Researcher: The target is a DUF1905 domain-containing protein from Alphaproteobacteria.

Target sequence: MSGESTVLFQFEAEVIHWRGPSPYFFAPIPEPHGEEIKKVAKFATYGWGVIPVEATIDGFMFGTSLFPKDGSYLLPLKDDVRRKCNLTAGDSISASIAIHLRGR

Starting minibinder: QPPPRLSEAQYRDLLRRVRRIDPAIADEVRRRAPEPELRRVRRALGEYAGQLSDRMDDSDFGAFMAVFLQ

Backbone model:
Amino acid sequence: MSGESTVLFQFEAEVIHWRGPSPYFFAPIPEPHGEEIKKVAKFATYGWGVIPVEATIDGFMFGTSLFPKDGSYLLPLKDDVRRKCNLTAGDSISASIAIHLRGR
Amino acid sequence: QPPPRLSEAQYRDLLRRVRRIDPAIADEVRRRAPEPELRRVRRALGEYAGQLSDRMDDSDFGAFMAVFLQ
């Protein structure tokens, strides 16, 4: 598809446990990636600033969405991902994400 | 500056999503937050977060989390 493009990001992050009204685990995406993702967000989001991505951690690929926070984004870590990759809060991860930008 | 708000379109969409899960919760959130001021919406919606989170699809969860992570 000649009109579509994919933007790739590689980053390291520390897993956090967000206690909010619905507790969840995230990998906060560090700068400058947050700024770069923000530049393309309108071409990828389906509303609410939430961006669908394909993510990879330790060779394990999974589909998810990025959530905007504090001028950058959080990568959510679902139960199956955390179990497969043996992740808990405080662990460091190396992650890759692919964002597909809408074309024609 | 004025306190942060959801847009009317965002609030309408949020309530539509909550109502699809549980109409009584949607009515209660609207009663507690008749105006879409973010603080009030968070407080009202947060009271029901546990009941809602188990019944959300990925799109609903995205909208829900965006309310709390802004």

Modeller: All structures and binding effects discussed here are computed predictions, not measurements.

Researcher: What does F61I do in the binder's helix 4?

Modeller: It leaves the modelled interaction essentially unchanged. Neither the phenylalanine nor the isoleucine version can be placed reliably on the target, so there are no contacts to compare. The starting design remains the parent.

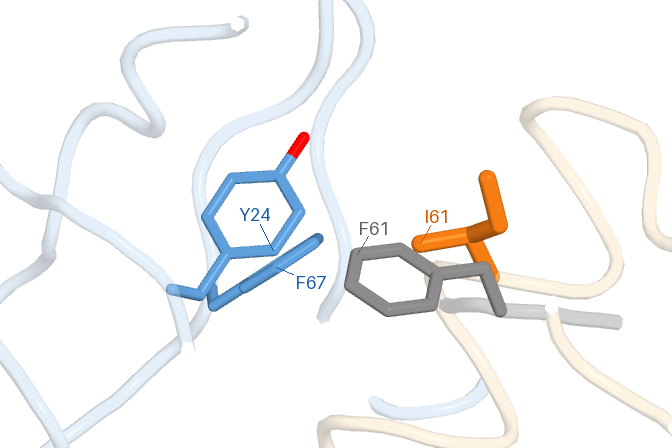
F61I beside target Tyr24 and Phe67, with the old side chain gray, the new one orange and target residues blue. Throughout, dashed lines are the polar contacts of just the one model drawn; a bond that most other predictions lack is treated as absent in the text.

Researcher: What about G62D with F68M, both in helix 4?

Modeller: The modelled interaction gets much stronger, and this mutant becomes the parent. The binder now has a defined position. Its Asp62 hydrogen-bonds to target Tyr46 and Ser65 and rests against Tyr46, Val50 and Phe67, while binder Met68 only grazes target Trp18. A carboxylate suits those hydroxyl groups, though this pair cannot tell us each swap's share.

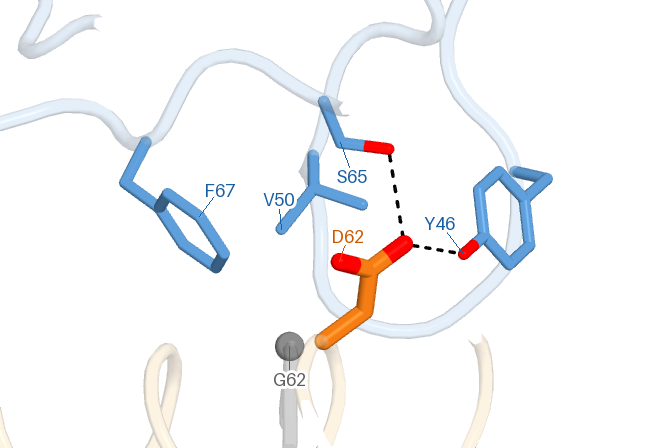
G62D with target Tyr46, Val50, Ser65 and Phe67.

Researcher: And Q10R, in helix 1?

Modeller: That makes the modelled interaction far weaker. Binder Gln10 lies against target Trp48, whereas Arg10 finds no lasting partner and the binder sits differently. The longer, charged side chain may be harder to accommodate beside that ring. The parent stays.

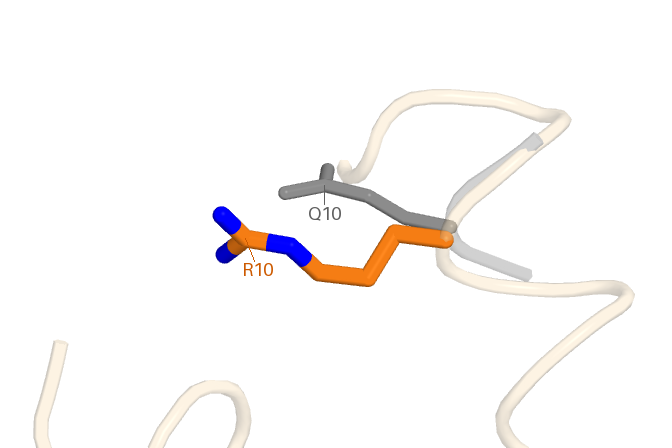
Q10R, with the old binder superimposed on the new pose.

Researcher: Suppose Q10R comes with S53D in helix 3, and S59D and M68F in helix 4.

Modeller: Again the modelled interaction is much weaker. Here binder Arg10 does keep contact with target Trp48. Binder Asp53 and Asp59 gain hydrogen bonds to target Ser22 and Tyr46, respectively, and binder Phe68 settles against target Trp18 and Pro21. However, packing is lost between binder Asp62 and target Tyr46, and between binder Phe64 and target Tyr24. These mixed changes don't readily explain so large a decline.

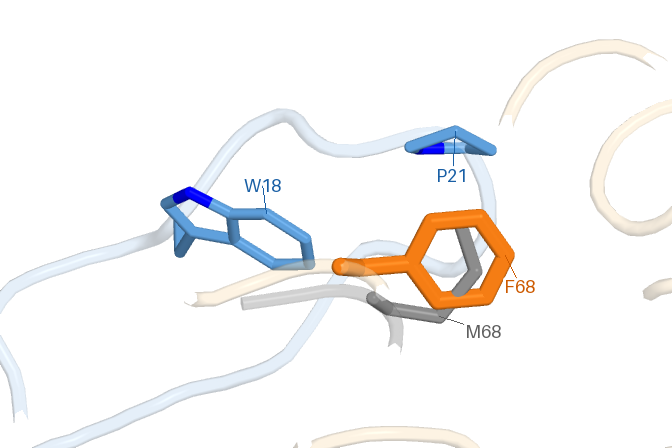
M68F with target Trp18 and Pro21.

Researcher: How does M65W, in helix 4, fare?

Modeller: The modelled interaction strengthens, and the swap is carried forward. Binder Met65 lies against target Tyr24, Phe26 and Phe67. Trp65 keeps those partners and also reaches target Trp18 and Ser22, so its broad ring probably covers this aromatic patch more fully. Elsewhere, contacts reshuffle: binder Phe61 gains target Pro76, for example, while binder Asp62 loses target Phe67.

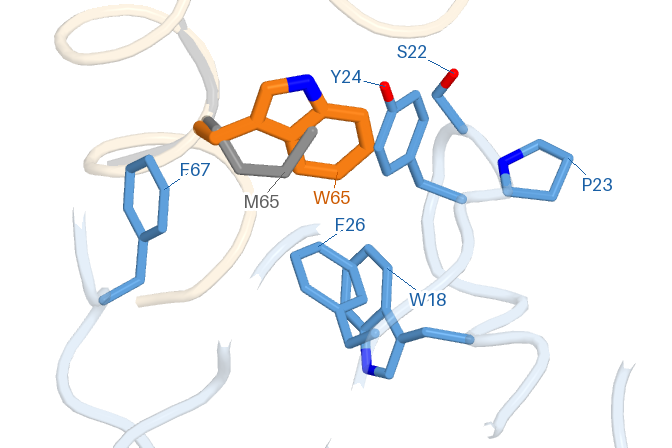
M65W with target Trp18, Ser22, Pro23, Tyr24, Phe26 and Phe67.

Researcher: What happens with R39E, R40A, R42K and G46A, all in helix 3?

Modeller: They give a stronger modelled interaction and a new parent. Binder Gly46 only brushes target Pro21 and Ser22, but Ala46 nestles against Pro21. Binder Lys42 meets that proline just as arginine does, positions 39 and 40 have no consistent target contact either way, and binder Asp62 regains target Phe67. Alanine could both add nonpolar contact and steady the helix, but its effect isn't isolated.

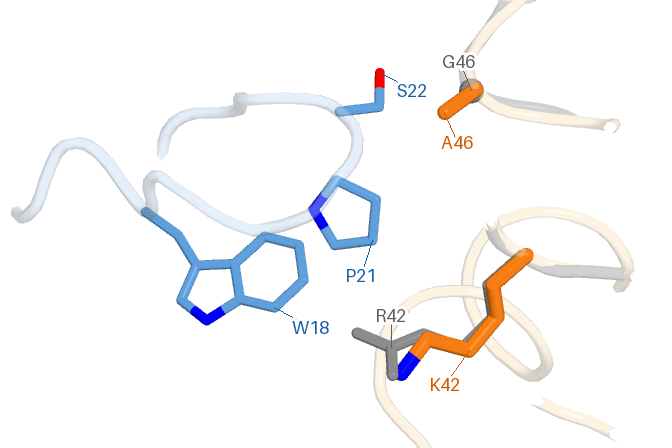
G46A and R42K with target Trp18, Pro21 and Ser22.

Researcher: Take A46D in helix 3, with D62S, W65L and L69F in helix 4.

Modeller: The modelled interaction weakens sharply, and no dependable bound arrangement emerges. Besides altering the parent's Ala46, Asp62 and Trp65, this mutant replaces Leu69, which fits against target Trp18, Phe26, Phe67 and Leu74. Putting charge by the target's proline, removing the carboxylate at 62 or resizing the hydrophobic side chains could each contribute.

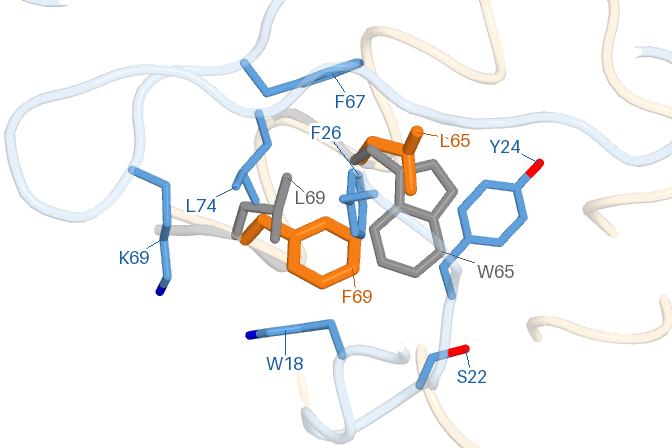
L69F and W65L, overlaid on the parent's pose, with target Trp18, Ser22, Tyr24, Phe26, Phe67, Lys69 and Leu74.

Researcher: What about L6P in a loop, plus F61S, D62P and A66G in helix 4?

Modeller: The result is a far weaker modelled interaction, with the binder's placement uncertain. In the parent, Leu6 and Ala66 contact target Trp48, and binder Phe61 lies against target Tyr24, Phe67, Pro76 and Lys78. The swaps strip away nonpolar surface and the Asp62 carboxylate. Proline and glycine may also destabilize the helix, so no single cause stands out.

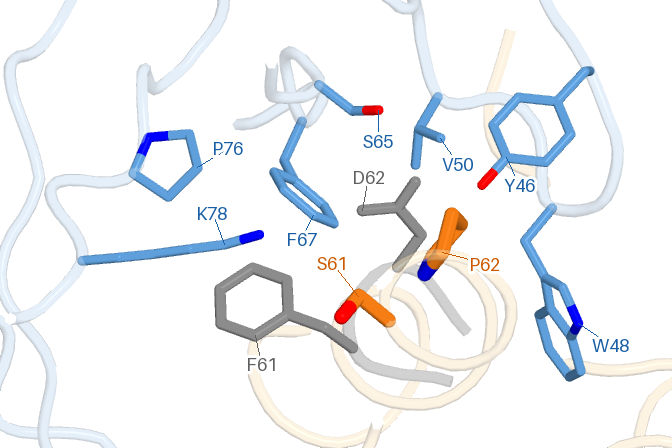
D62P and F61S, overlaid on the parent's pose, with target Tyr46, Trp48, Val50, Ser65, Phe67, Pro76 and Lys78.

Researcher: And D62G alone, restoring the starting residue?

Modeller: The modelled interaction becomes much weaker. Glycine has no side chain to hydrogen-bond with target Tyr46 and Ser65, and the binder no longer docks convincingly. This isolates binder Asp62 as important to the parent, probably through those bonds, although glycine's flexibility may matter too.

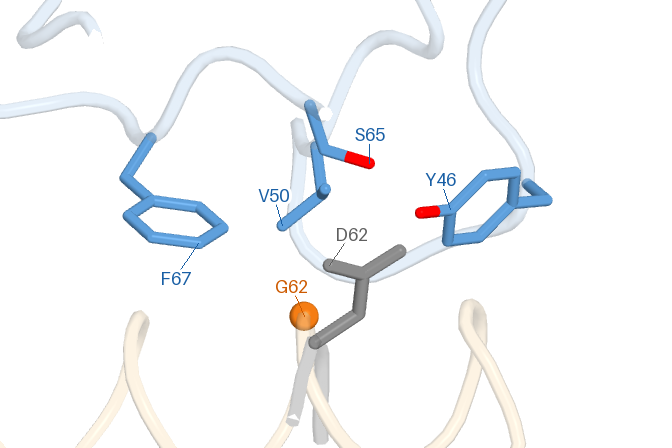
D62G with target Tyr46, Val50, Ser65 and Phe67.

Researcher: What does M68Y do in helix 4?

Modeller: The modelled interaction holds about level, so the parent keeps Met68. That methionine contacts target Pro21, and tyrosine extends to target Trp18 and Ser22 as well. Meanwhile, binder Trp65 gains a hydrogen bond to the target's Ser22 backbone but loses contact with Trp18. The gains and the loss may simply cancel.

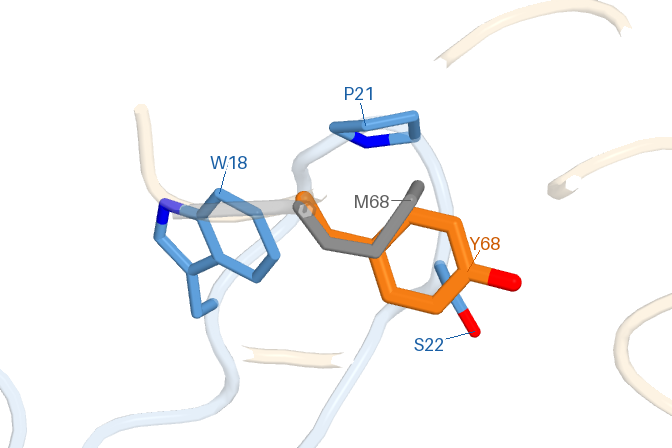
M68Y with target Trp18, Pro21 and Ser22.

Researcher: How about A66G by itself, in the same helix?

Modeller: It weakens the modelled interaction. Binder Ala66 presses its methyl group against target Trp48, while glycine only skims target Trp48, Val50 and Phe67. Binder Leu6 also loses Trp48, although binder Asp13 gains packing there and binder Leu69 against target Lys69. The methyl likely helps by filling a small space and keeping the helix firm.

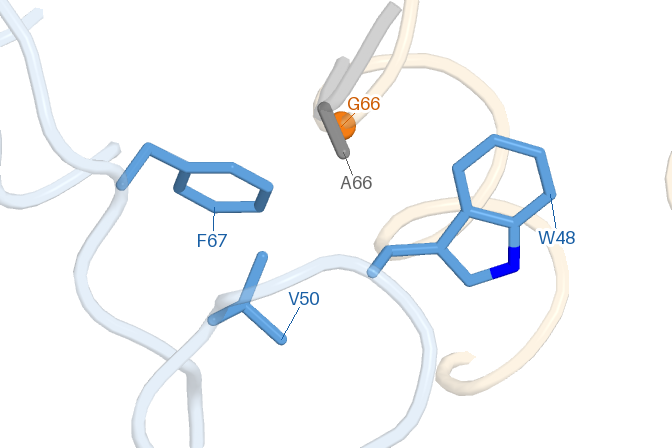
A66G with target Trp48, Val50 and Phe67.

Researcher: What comes of D62W?

Modeller: A much weaker modelled interaction. Binder Trp62 lies against target Tyr46, Trp48, Val50 and Phe67, but the aspartate's hydrogen bonds to target Tyr46 and Ser65 are gone. Together with the glycine mutant, this suggests that the site needs a compact hydrogen-bond acceptor, and that extra nonpolar contact cannot substitute.

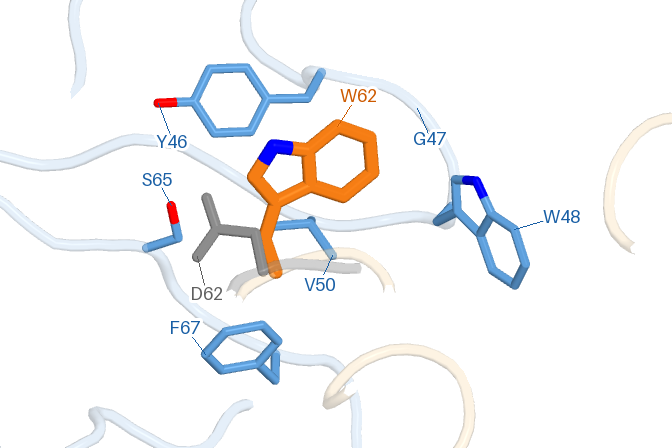
D62W with target Tyr46, Gly47, Trp48, Val50, Ser65 and Phe67.

Researcher: Consider L6A in the loop, with F61Q, A66M and M68I in helix 4.

Modeller: The modelled interaction is far weaker, and no trustworthy binding geometry remains. Alanine shortens binder Leu6's reach toward target Trp48, and methionine at 66 may crowd that ring. Glutamine replaces the aromatic face of binder Phe61, while isoleucine at 68 adds branching near target Pro21. Their separate effects can't be untangled.

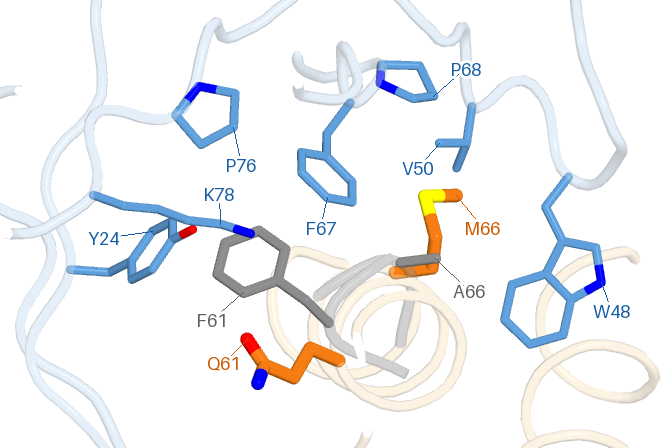
A66M and F61Q with target Tyr24, Trp48, Val50, Phe67, Pro68, Pro76 and Lys78.

Researcher: And L69M, near the end of helix 4?

Modeller: The modelled interaction weakens greatly. Like leucine, binder Met69 contacts target Trp18, Phe26 and Phe67 and keeps a backbone hydrogen bond to target Lys69. It loses target Leu74, however, and binder Leu6 comes away from target Trp48. Branched leucine may fit this hollow better than flexible methionine, though such modest contact changes only partly explain the drop.

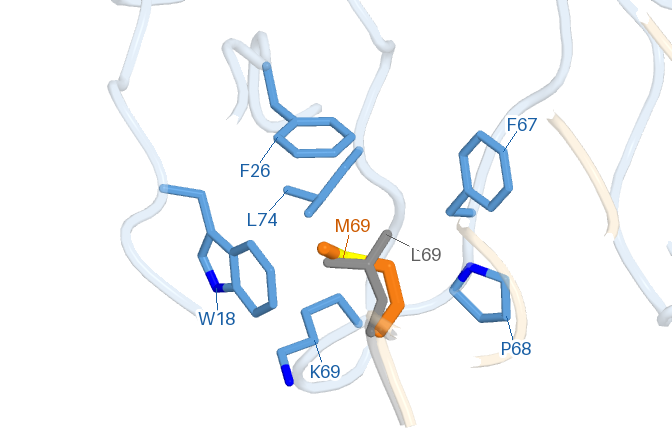
L69M with target Trp18, Phe26, Phe67, Pro68, Lys69 and Leu74.

Researcher: What about D13W in helix 1, A46T in helix 3, and D58W and F61P in helix 4?

Modeller: This mutant's modelled interaction is much weaker, and its position on the target is unresolved. In the parent, Asp13 hydrogen-bonds to target Trp48, and binder Asp58 forms a salt bridge with target Lys78. Tryptophan can reproduce neither role. Threonine adds bulk by target Pro21, and proline removes binder Phe61's ring and may distort the helix. Any of these could matter.

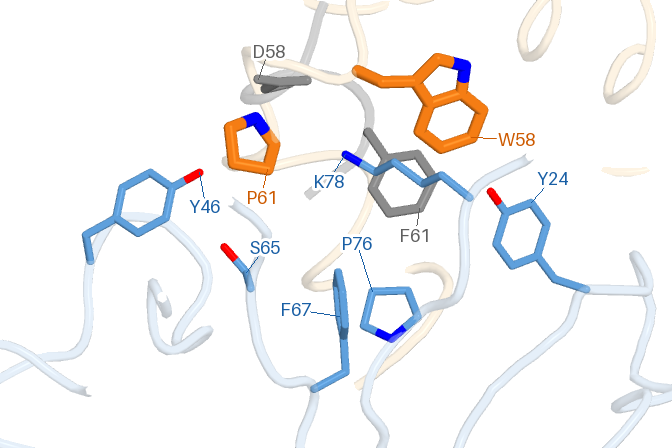
F61P and D58W, overlaid on the parent's pose, with target Tyr24, Tyr46, Ser65, Phe67, Pro76 and Lys78.

Researcher: How do L6S in the loop, L14V in helix 1, and S59A and A66E in helix 4 fare?

Modeller: Together they make the modelled interaction far weaker. Binder positions 6 and 14 lose target Trp48, and position 59 loses its faint contact with target Tyr46. Binder Glu66 still meets Trp48, but the binder shifts, and its Gln10 and Asp13 let go of that ring. Binder Ala46 moves from target Pro21 to Trp18 and Ser22. Smaller side chains and a new charge plausibly disrupt the enclosure around target Trp48.

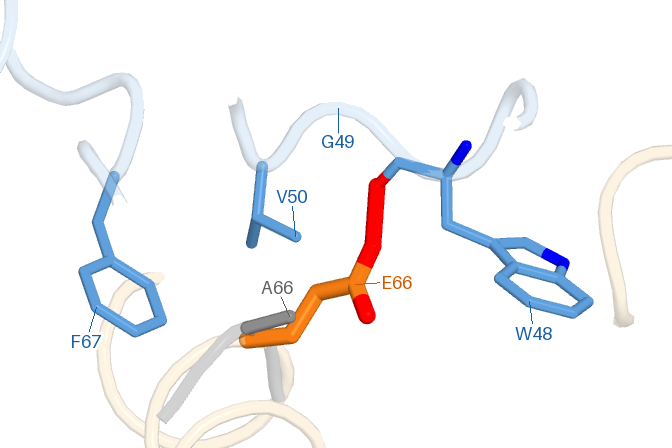
A66E with target Trp48, Gly49, Val50 and Phe67.

Researcher: Which design comes out best overall?

Modeller: The parent carrying R39E, R40A, R42K, G46A, G62D, M65W and F68M. Its modelled interaction is far stronger than the starting design's, and its interface is predicted with confidence.

Final sequence: QPPPRLSEAQYRDLLRRVRRIDPAIADEVRRRAPEPELEAVKRALAEYAGQLSDRMDDSDFDAFWAVMLQ

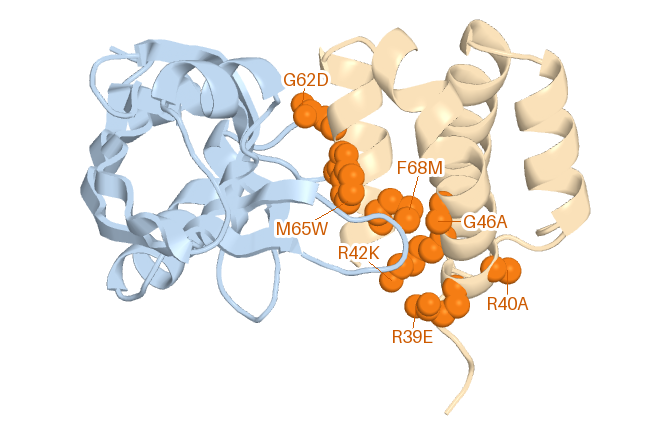
The final complex, with the target pale blue, the binder pale orange and side chains that differ from the start as orange spheres.

Researcher: So what does this target want from a binder?

Modeller: The predictions favor an interface carried by binder helix 4, and single swaps give the clearest evidence. They support aspartate at 62 for the hydroxyls of target Tyr46 and Ser65, tryptophan at 65 across the aromatic patch, small alanine at 66 against target Trp48, and leucine at 69 reaching target Leu74. Binder position 68 accepts methionine or tyrosine about equally.

Glutamine is favored over arginine at binder position 10, where it joins Leu6, Asp13 and Leu14 around target Trp48. Support for those neighbours comes only from contacts and combined swaps. The same holds for binder Phe61 against target Tyr24 and Phe67, binder Asp58 opposite target Lys78, and binder Ala46 against target Pro21.

The predictions argue against glycine at binder positions 62 or 66, trading Asp62's hydrogen bonds for bulk, and even the mild change from leucine to methionine at 69. More tentatively, they discourage proline in helix 4 and shrinking the nonpolar side chains that surround target Trp48.